Engineer: How does an antibody grip a surface crowded with acids, where a glycine-rich loop exposes backbone and nonpolar patches are small? That is our site on a RidA family protein from Pseudomonadota.

The target sequence is: MYTAQIPIDENGDVVAGGIEAQTRQTLDNLKHTLECANVGMDSVLQVMIYVTDRDYLKTVNQVYAEYFEAPYPNRAALVIAGLAREEMLVELVVYAAVP

The starting Fv is: VH: EVQLVESGGGLVQPGGSLRLSCAASGFTFSSSYDHWVRQAPGKGLEWVAGIYTSNGRTYYADSVKGRFTISADTSKNTAYLQMNSLRAEDTAVYYCARETSRRGPGLAYWGQGTLVTVSS VL: DIQMTQSPSSLSASVGDRVTITCRASQDIAKDLAWYQQKPGKAPKLLISWASKLQSGVPSRFSGSGSGTDFTLTISSLQPEDFATYYCQQVQKSPRTFGQGTKVEIK

Backbone model:
């Protein structure tokens, strides 16, 4: 299962609150998507982290650590020039095992 | 036109309660970070409380934790501050303010404030 | 909580002066800093977000700089309407703490 997760609410609008709030919403959206597929966060094999600024990675890592326990998924983090919407600061591309 | 309008301020005795409202209009986004910020007479700004309308998460300054409750009714586009166990040091102008993703992190929208006076 | 320390607490300046106000965070907040202007009897006005991003409608004589713990607001040529109190606020985490303010007065 492959999924891209962005920091949007149930109406498709990017959430306020800066990088901390956007990271949290993105991970909550991931958790919801996995629940709809009848799996949990422990099914995640790989996470690609895209941020629009290197200075955001500390905050992203702090929030990310709240959502995962050992054994941890493989991951990479990249700093990019921008995302599909100007107000987006973070996106996750996730690969998860499903039965 | 985008507006925030506070209401519910007034004179209250120590130990009393008061509920502030912040009615929002003219916004096109469905989610925001809504705040209460207060300013005692002749003093600086003090952040009081915040609520993320997307998920209902709330945060409080230590000075008000356990006494104040922030809430939001998104169907009415209104945020509230329930203030209990009021003290003289809670005397201030209370502003509501709103952060949206389009303007970046920070309080881009402010009401004009409502005065709360806690005095015997 | 993240403490925000502004300096100076007040300053006197003349029209046309370059004014510099500093703000220091008690821990690294990246560029998650906002600046506000407040005039007596009015609500604050957001001038700058992300330490340096000027808000729409704010005159170009205002600029912000800094990252990490040390931040600066600069007014390149002070105008009569710029006599006000200025606040910084860290916007990385809640509580979204403010600095104590800097009052800019007519000399």
């Amino acid at each position: 299962m492959y999924t891209a997760q962005i920091p949007i609410d149930e109406n498709g609008d990017v959430v306020a609150g800066g990088i901390e709030a956007q990271t949290r919403q993105t991970l909550d959206n991931l958790k919801h998507t996995l629940e709809c597929a009848n799996v949990g966060m422990d099914s995640v094999l790989q996470v690609m982290i895209y941020v629009t600024d290197r200075d955001y990675l500390k905050t992203v890592n702090q929030v990310y650590a709240e959502y995962f326990e050992a054994p941890y998924p493989n991951r990479a983090a990249l700093v990019i020039a921008g995302l599909a919407r100007e107000e987006m600061l973070v996106e996750l591309v996730v690969y998860a095992a499903v039965p | 036109e985008v507006q925030l309008v506070e209401s519910g301020g007034g004179l209250v005795q120590p130990g009393g309660s008061l509920r502030l409202s912040c009615a929002a209009s003219g916004f096109t986004f469905s989610s925001s970070y809504d705040h209460w910020v207060r300013q005692a007479p002749g003093k600086g700004l003090e952040w009081v409380a915040g609520i993320y309308t997307s998920n209902g998460r709330t945060y409080y300054a230590d000075s008000v934790k356990g006494r104040f409750t922030i809430s939001a009714d998104t169907s009415k586009n209104t945020a509230y501050l329930q203030m209990n166990s009021l003290r003289a040091e809670d005397t201030a102008v209370y502003y509501c303010a709103r952060e949206t993703s389009r303007r970046g992190p920070g309080l881009a929208y402010w009401g004009q404030g409502t005065l709360v006076t806690v005095s015997s | 909580d993240i403490q925000m320390t502004q300096s100076p607490s007040s300053l006197s300046a003349s029209v046309g002066d370059r004014v510099t106000i500093t703000c220091r965070a008690s821990q690294d907040i990246a560029k998650d800093l906002a600046w506000y202007q407040q005039k007596p009897g009015k609500a604050p006005k957001l001038l700058i977000s992300w330490a340096s991003k000027l808000q729409s409608g704010v005159p170009s004589r205002f600029s912000g700089s800094g990252s990490g713990t040390d931040f600066t607001l600069t007014i390149s040529s002070l105008q009569p309407e710029d006599f006000a109190t200025y606040y910084c606020q860290q916007v990385q985490k809640s509580p979204r703490t403010f600095g104590q303010g800097t009052k800019v007065e007519i000399k």

Analyst: Every structure and outcome here is a model's prediction, not a measurement. Numbering runs sequentially along each chain. Binder residues carry HC or LC, for heavy or light chain; all others are the target's. Each round is compared with the reference, the best design so far.

Engineer: HC E99 hydrogen-bonds to the G17 backbone, while LC K93 grazes E20 and Q62. Does HC E99→Q / LC K93→T strengthen binding?

Analyst: No, predicted binding weakens sharply. No reliable pose emerges, so neither mutation can be singled out.

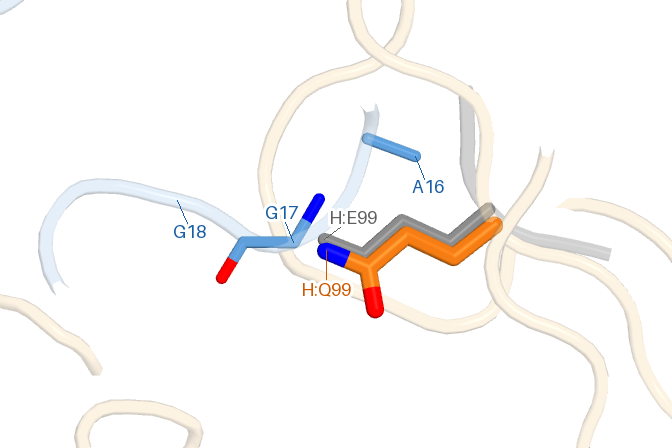
HC E99→Q near A16, G17 and G18, with the old side chain gray, the new orange and target residues blue. These views use one predicted model apiece and draw its polar contacts as dashes; the text follows the consensus of the predictions, so the two can differ.

Engineer: HC Y52 rests on G17 and A21; HC R103 has no steady contact. Would HC Y52→H / HC R103→P hold more firmly?

Analyst: Yes, more firmly in the model, and this becomes the reference. The histidine only skims A16, G17 and A21, and the proline has no steady partner, so contacts don't explain the gain.

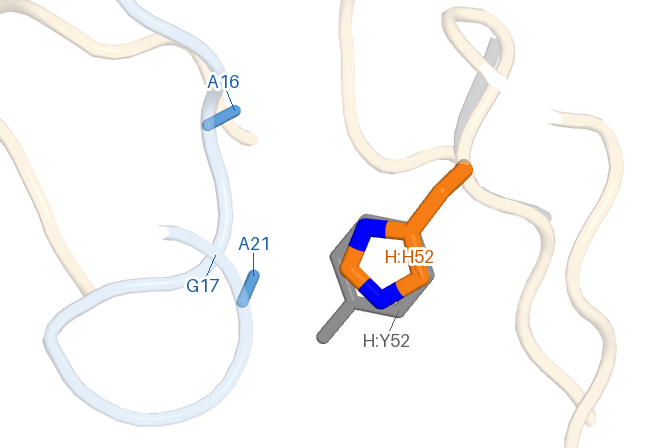
HC Y52→H beside A16, G17 and A21.

Engineer: HC Y59 brushes E20 and R24. Which way does HC Y59→W push binding?

Analyst: Downward, as predicted. Tryptophan merely brushes the same pair; its larger ring may suit these charged neighbors poorly.

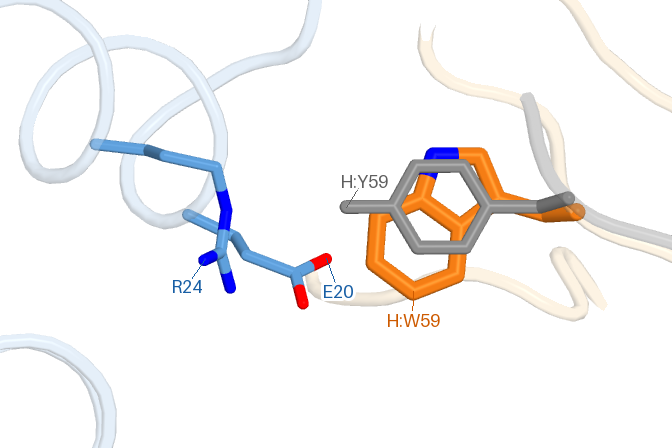
HC Y59→W beside E20 and R24.

Engineer: HC S54 lightly touches D9, V15 and Q25, and LC Q92 grazes E20 and T59. Does HC S54→K / LC Q92→E strengthen binding?

Analyst: No, computed binding weakens. The lysine forms a salt bridge with E10 and the glutamate hydrogen-bonds to T59, but HC S30 loses its backbone bond to D13. Adding an acid near E20 and D55 may also cost.

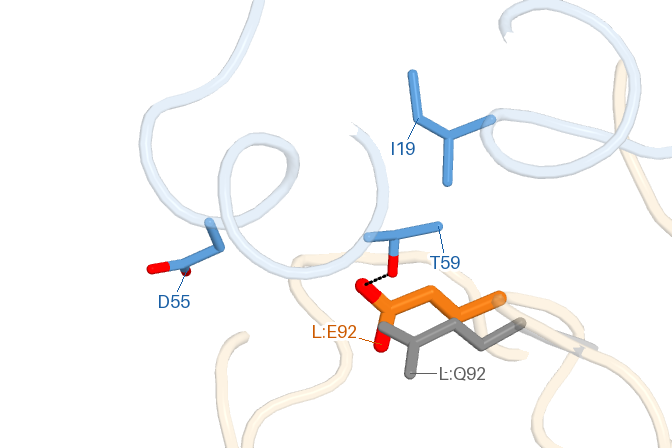
LC Q92→E with I19, D55 and T59.

Engineer: HC T100 skims A16, and LC A30 lies against D55. Would HC T100→R / LC A30→T hold more firmly?

Analyst: No, far less firmly in the model. The arginine only skims A16, the threonine meets D53, and HC S30 loses its bonds to D9 and D13. The pair may displace the binder.

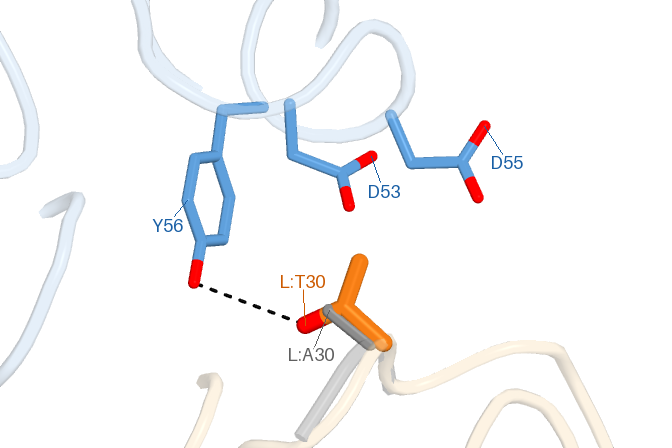
LC A30→T near D53, D55 and Y56, with the old binder overlaid on the new pose.

Engineer: HC Y33 covers A16 and G17. HC S101 hydrogen-bonds to the V14 backbone and contacts V14 and E87. Where does HC Y33→H / HC S101→T push binding?

Analyst: Steeply downward, the prediction says. Histidine keeps the tyrosine's contacts, but threonine trades V14 for A16, and HC S30 again loses D9 and D13. The fit along that loop seems disturbed.

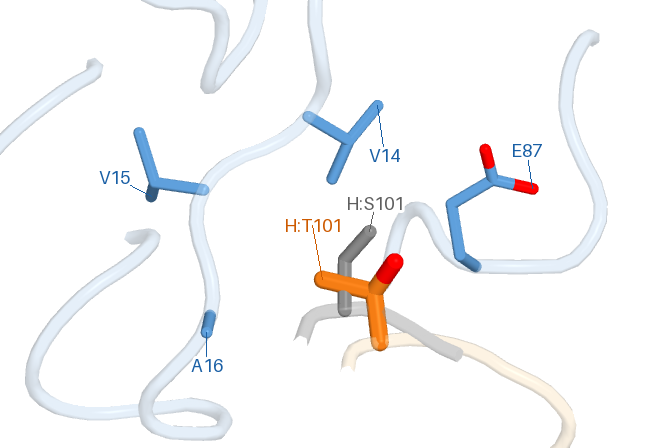
HC S101→T among V14, V15, A16 and E87.

Engineer: Does LC A30→M, replacing the alanine against D55, strengthen binding?

Analyst: No, predicted binding matches the reference, which stays. Methionine also rests on D55, apparently finding no pocket for its extra length.

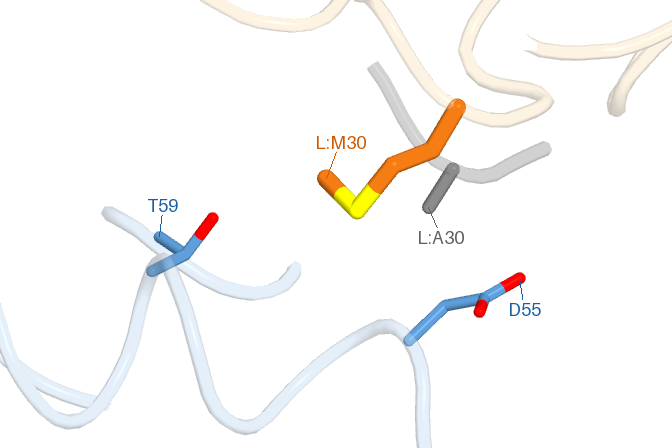
LC A30→M near D55 and T59.

Engineer: LC Q92 grazes E20 and T59, and LC K93 now hydrogen-bonds to Q62. Would LC Q92→Y / LC K93→L hold more firmly?

Analyst: Yes, a firmer hold is predicted, and both carry forward. Tyrosine lies against I19 and Y56 and hydrogen-bonds to T59 and the D55 backbone, while leucine leans on E20. Together they probably bury more surface while satisfying polar groups.

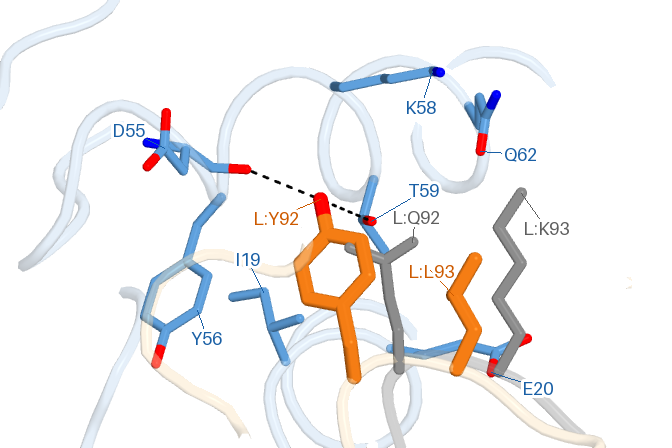
LC Q92→Y / LC K93→L among I19, E20, D55, Y56 and T59.

Engineer: LC D28 sits against D55, acid beside acid. Which way does LC D28→N push binding?

Analyst: Upward in the model, giving a new reference. Asparagine keeps the contact and adds a hydrogen bond to D55. Its shape is nearly the same, so relief of charge repulsion is the likely reason.

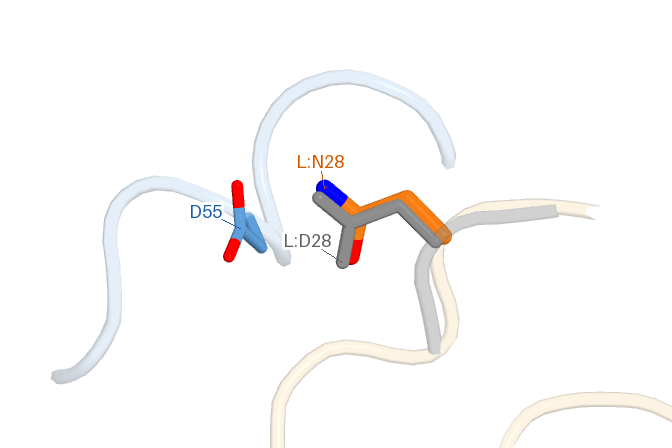
LC D28→N beside D55.

Engineer: HC S101 still bonds to the V14 backbone and touches E87. Does HC S101→T alone strengthen binding?

Analyst: No, predicted binding weakens. Threonine touches V14, A16 and E87 without that bond, and the HC S30 bond to D9 and HC Y59 bond to E20 disappear. The added methyl may shift the fit in this setting.

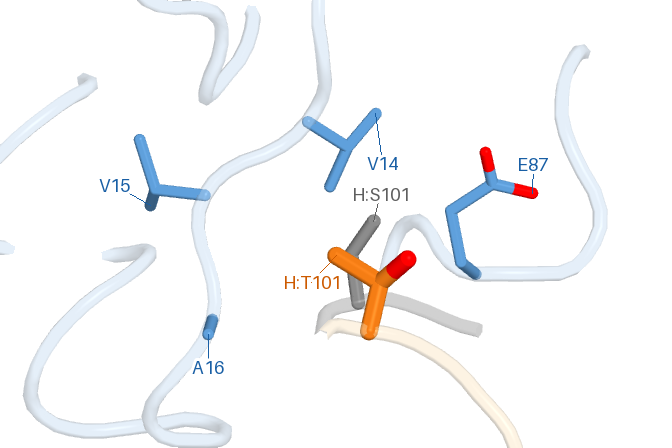
HC S101→T with V14, V15, A16 and E87.

Engineer: LC K31 now hardly reaches D53. Would LC K31→H hold more firmly?

Analyst: No, about as firmly in the model, so lysine stays. Histidine touches and hydrogen-bonds to D53, perhaps only making up for the lost positive charge.

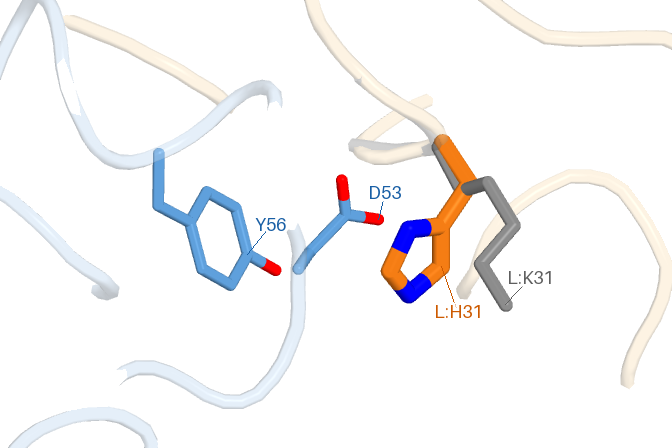
LC K31→H near D53 and Y56.

Engineer: HC P103 has no steady partner, and LC R96 hydrogen-bonds to the G17 backbone. Where does HC P103→G / LC R96→Y push binding?

Analyst: Nowhere; the prediction stays put, as does the reference. Glycine finds no partner, tyrosine skims G17 and G18, and HC E99 also loses its G17 bond. New contacts, HC E99 with A16 and LC W50 with E86, may compensate.

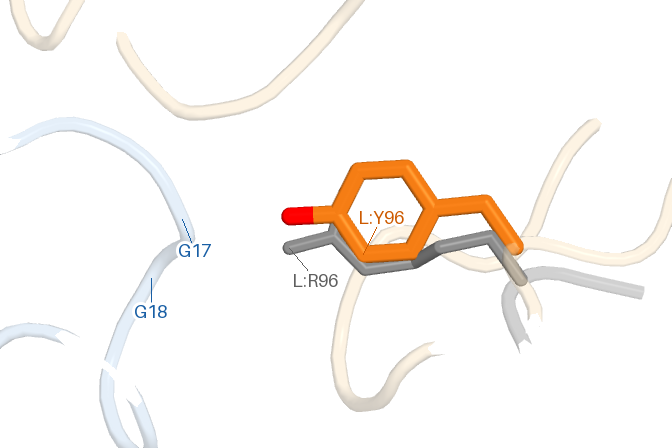
LC R96→Y beside G17 and G18.

Engineer: HC S101 bonds to V14, and LC N28 to D55. Does HC S101→M / LC N28→R strengthen binding?

Analyst: No, computed binding matches the reference, so neither is kept. Arginine forms a salt bridge with D55, while methionine touches V14 and E87 without the backbone bond, and HC Y33 leaves A16 and G17. Gains and losses may cancel.

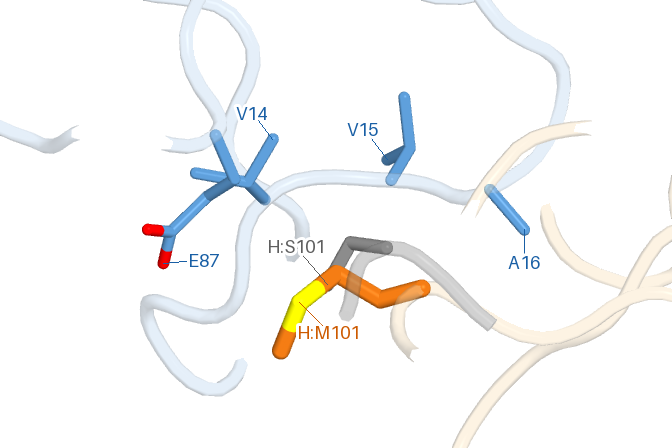
HC S101→M among V14, V15, A16 and E87.

Engineer: HC S30 hydrogen-bonds to D9 and D13 and touches N11; LC D32 touches and hydrogen-bonds to Y56. Would HC S30→H / LC D32→L hold more firmly?

Analyst: No, less firmly in the model. Histidine merely brushes N11, and leucine meets Y56 but cannot hydrogen-bond. Either loss could be responsible.

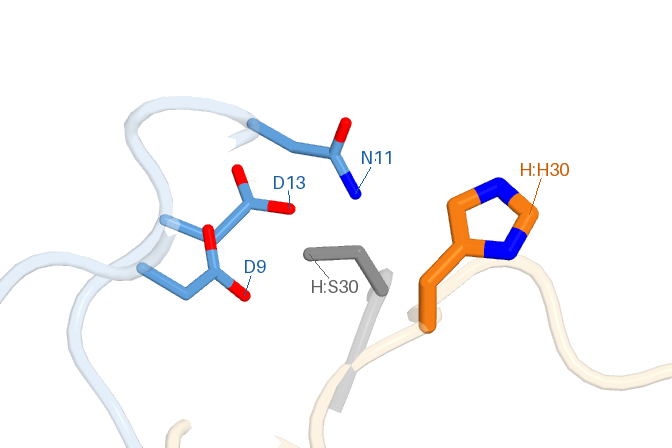
HC S30→H near D9, N11 and D13.

Engineer: HC H52 skims A16, G17 and A21. Which way does the reversal HC H52→Y push binding?

Analyst: Neither way in the prediction, so histidine stays. Tyrosine regains G17 and A21, while HC Y33 loses A16. This suggests the earlier gain owed more to HC R103→P, perhaps through removing arginine, since glycine there also held level in its pair.

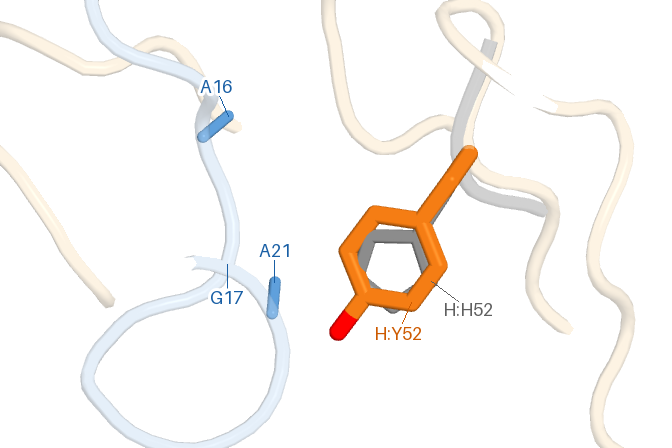
HC H52→Y beside A16, G17 and A21.

Engineer: HC S101 bonds to V14, while LC Y92 contacts I19, D55, Y56 and T59. Does HC S101→T / LC Y92→L strengthen binding?

Analyst: No, predicted binding matches the reference, which stands. Leucine keeps only Y56, but threonine now bonds to the V14 and A16 backbones, and HC R57 forms a salt bridge with D28. These may offset the loss, and threonine's effect seems to depend on context.

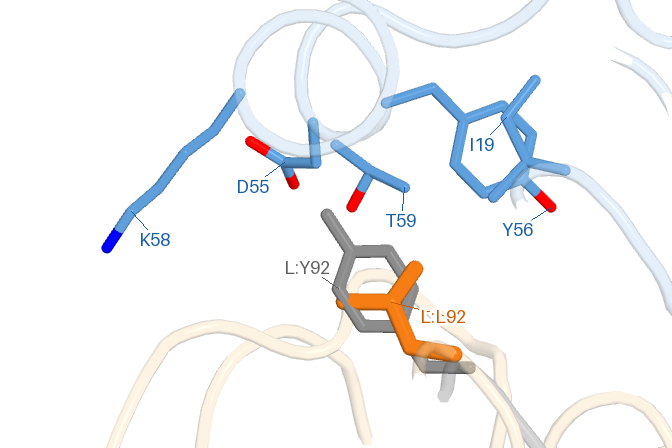
LC Y92→L among I19, D55, Y56, K58 and T59.

Engineer: LC Y92 has those same contacts, and LC L93 leans on E20. Would LC Y92→Q / LC L93→N hold more firmly?

Analyst: No, a looser hold is predicted. Both amides only graze the target, suggesting that this patch prefers larger nonpolar surfaces.

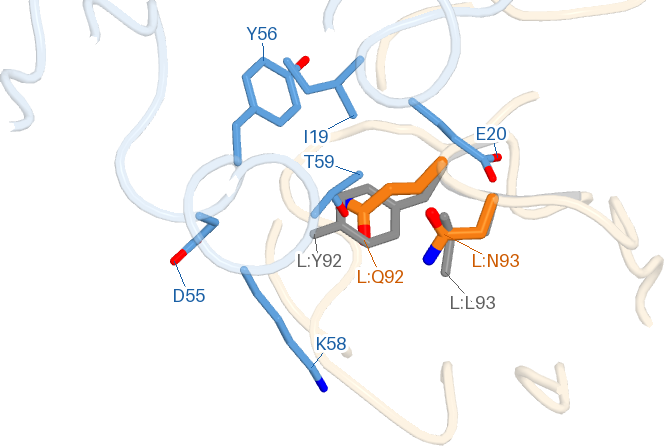
LC Y92→Q / LC L93→N among I19, E20, D55, Y56 and T59.

Engineer: Which design comes out best?

Analyst: The one carrying HC Y52→H / HC R103→P / LC D28→N / LC Q92→Y / LC K93→L. It has a confidently modelled interface and is predicted to bind far better than the start.

Its sequence is: VH: EVQLVESGGGLVQPGGSLRLSCAASGFTFSSSYDHWVRQAPGKGLEWVAGIHTSNGRTYYADSVKGRFTISADTSKNTAYLQMNSLRAEDTAVYYCARETSRPGPGLAYWGQGTLVTVSS VL: DIQMTQSPSSLSASVGDRVTITCRASQNIAKDLAWYQQKPGKAPKLLISWASKLQSGVPSRFSGSGSGTDFTLTISSLQPEDFATYYCQQVYLSPRTFGQGTKVEIK

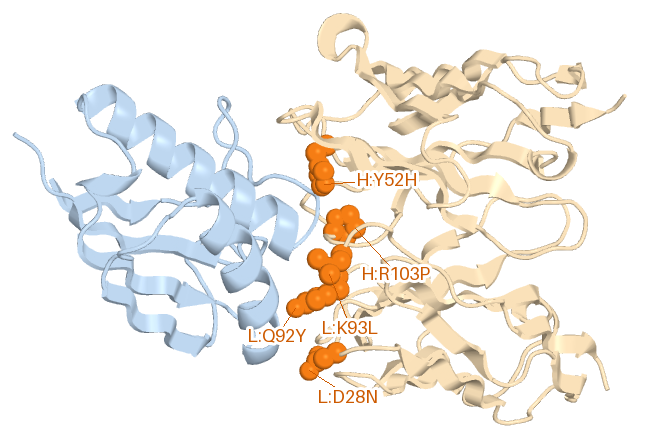
The whole final complex, with the target pale blue, the binder pale orange and side chains changed from the start as orange spheres.

Engineer: What does this target want from a binder?

Analyst: The predictions favor hydrophobic bulk at LC 92 and LC 93, facing I19, Y56 and E20, with tyrosine adding hydrogen bonds. Beside D55, they favor asparagine over an acid at LC 28, the clearest single-mutation gain.

On the heavy chain, they favor small hydroxyl side chains: HC S30 and HC S31 at the D9 to D13 loop, and HC S101 at the V14 backbone. HC Y33 and HC E99 meet G17, LC D32 bonds to Y56, and LC W50 covers L89, though none was tested alone.

They discourage tryptophan at HC 59, paired amides at LC 92 and LC 93, and mutations that pull HC S30 off its partners. Adding salt bridges to this acidic surface brings no predicted gain in the combinations tried.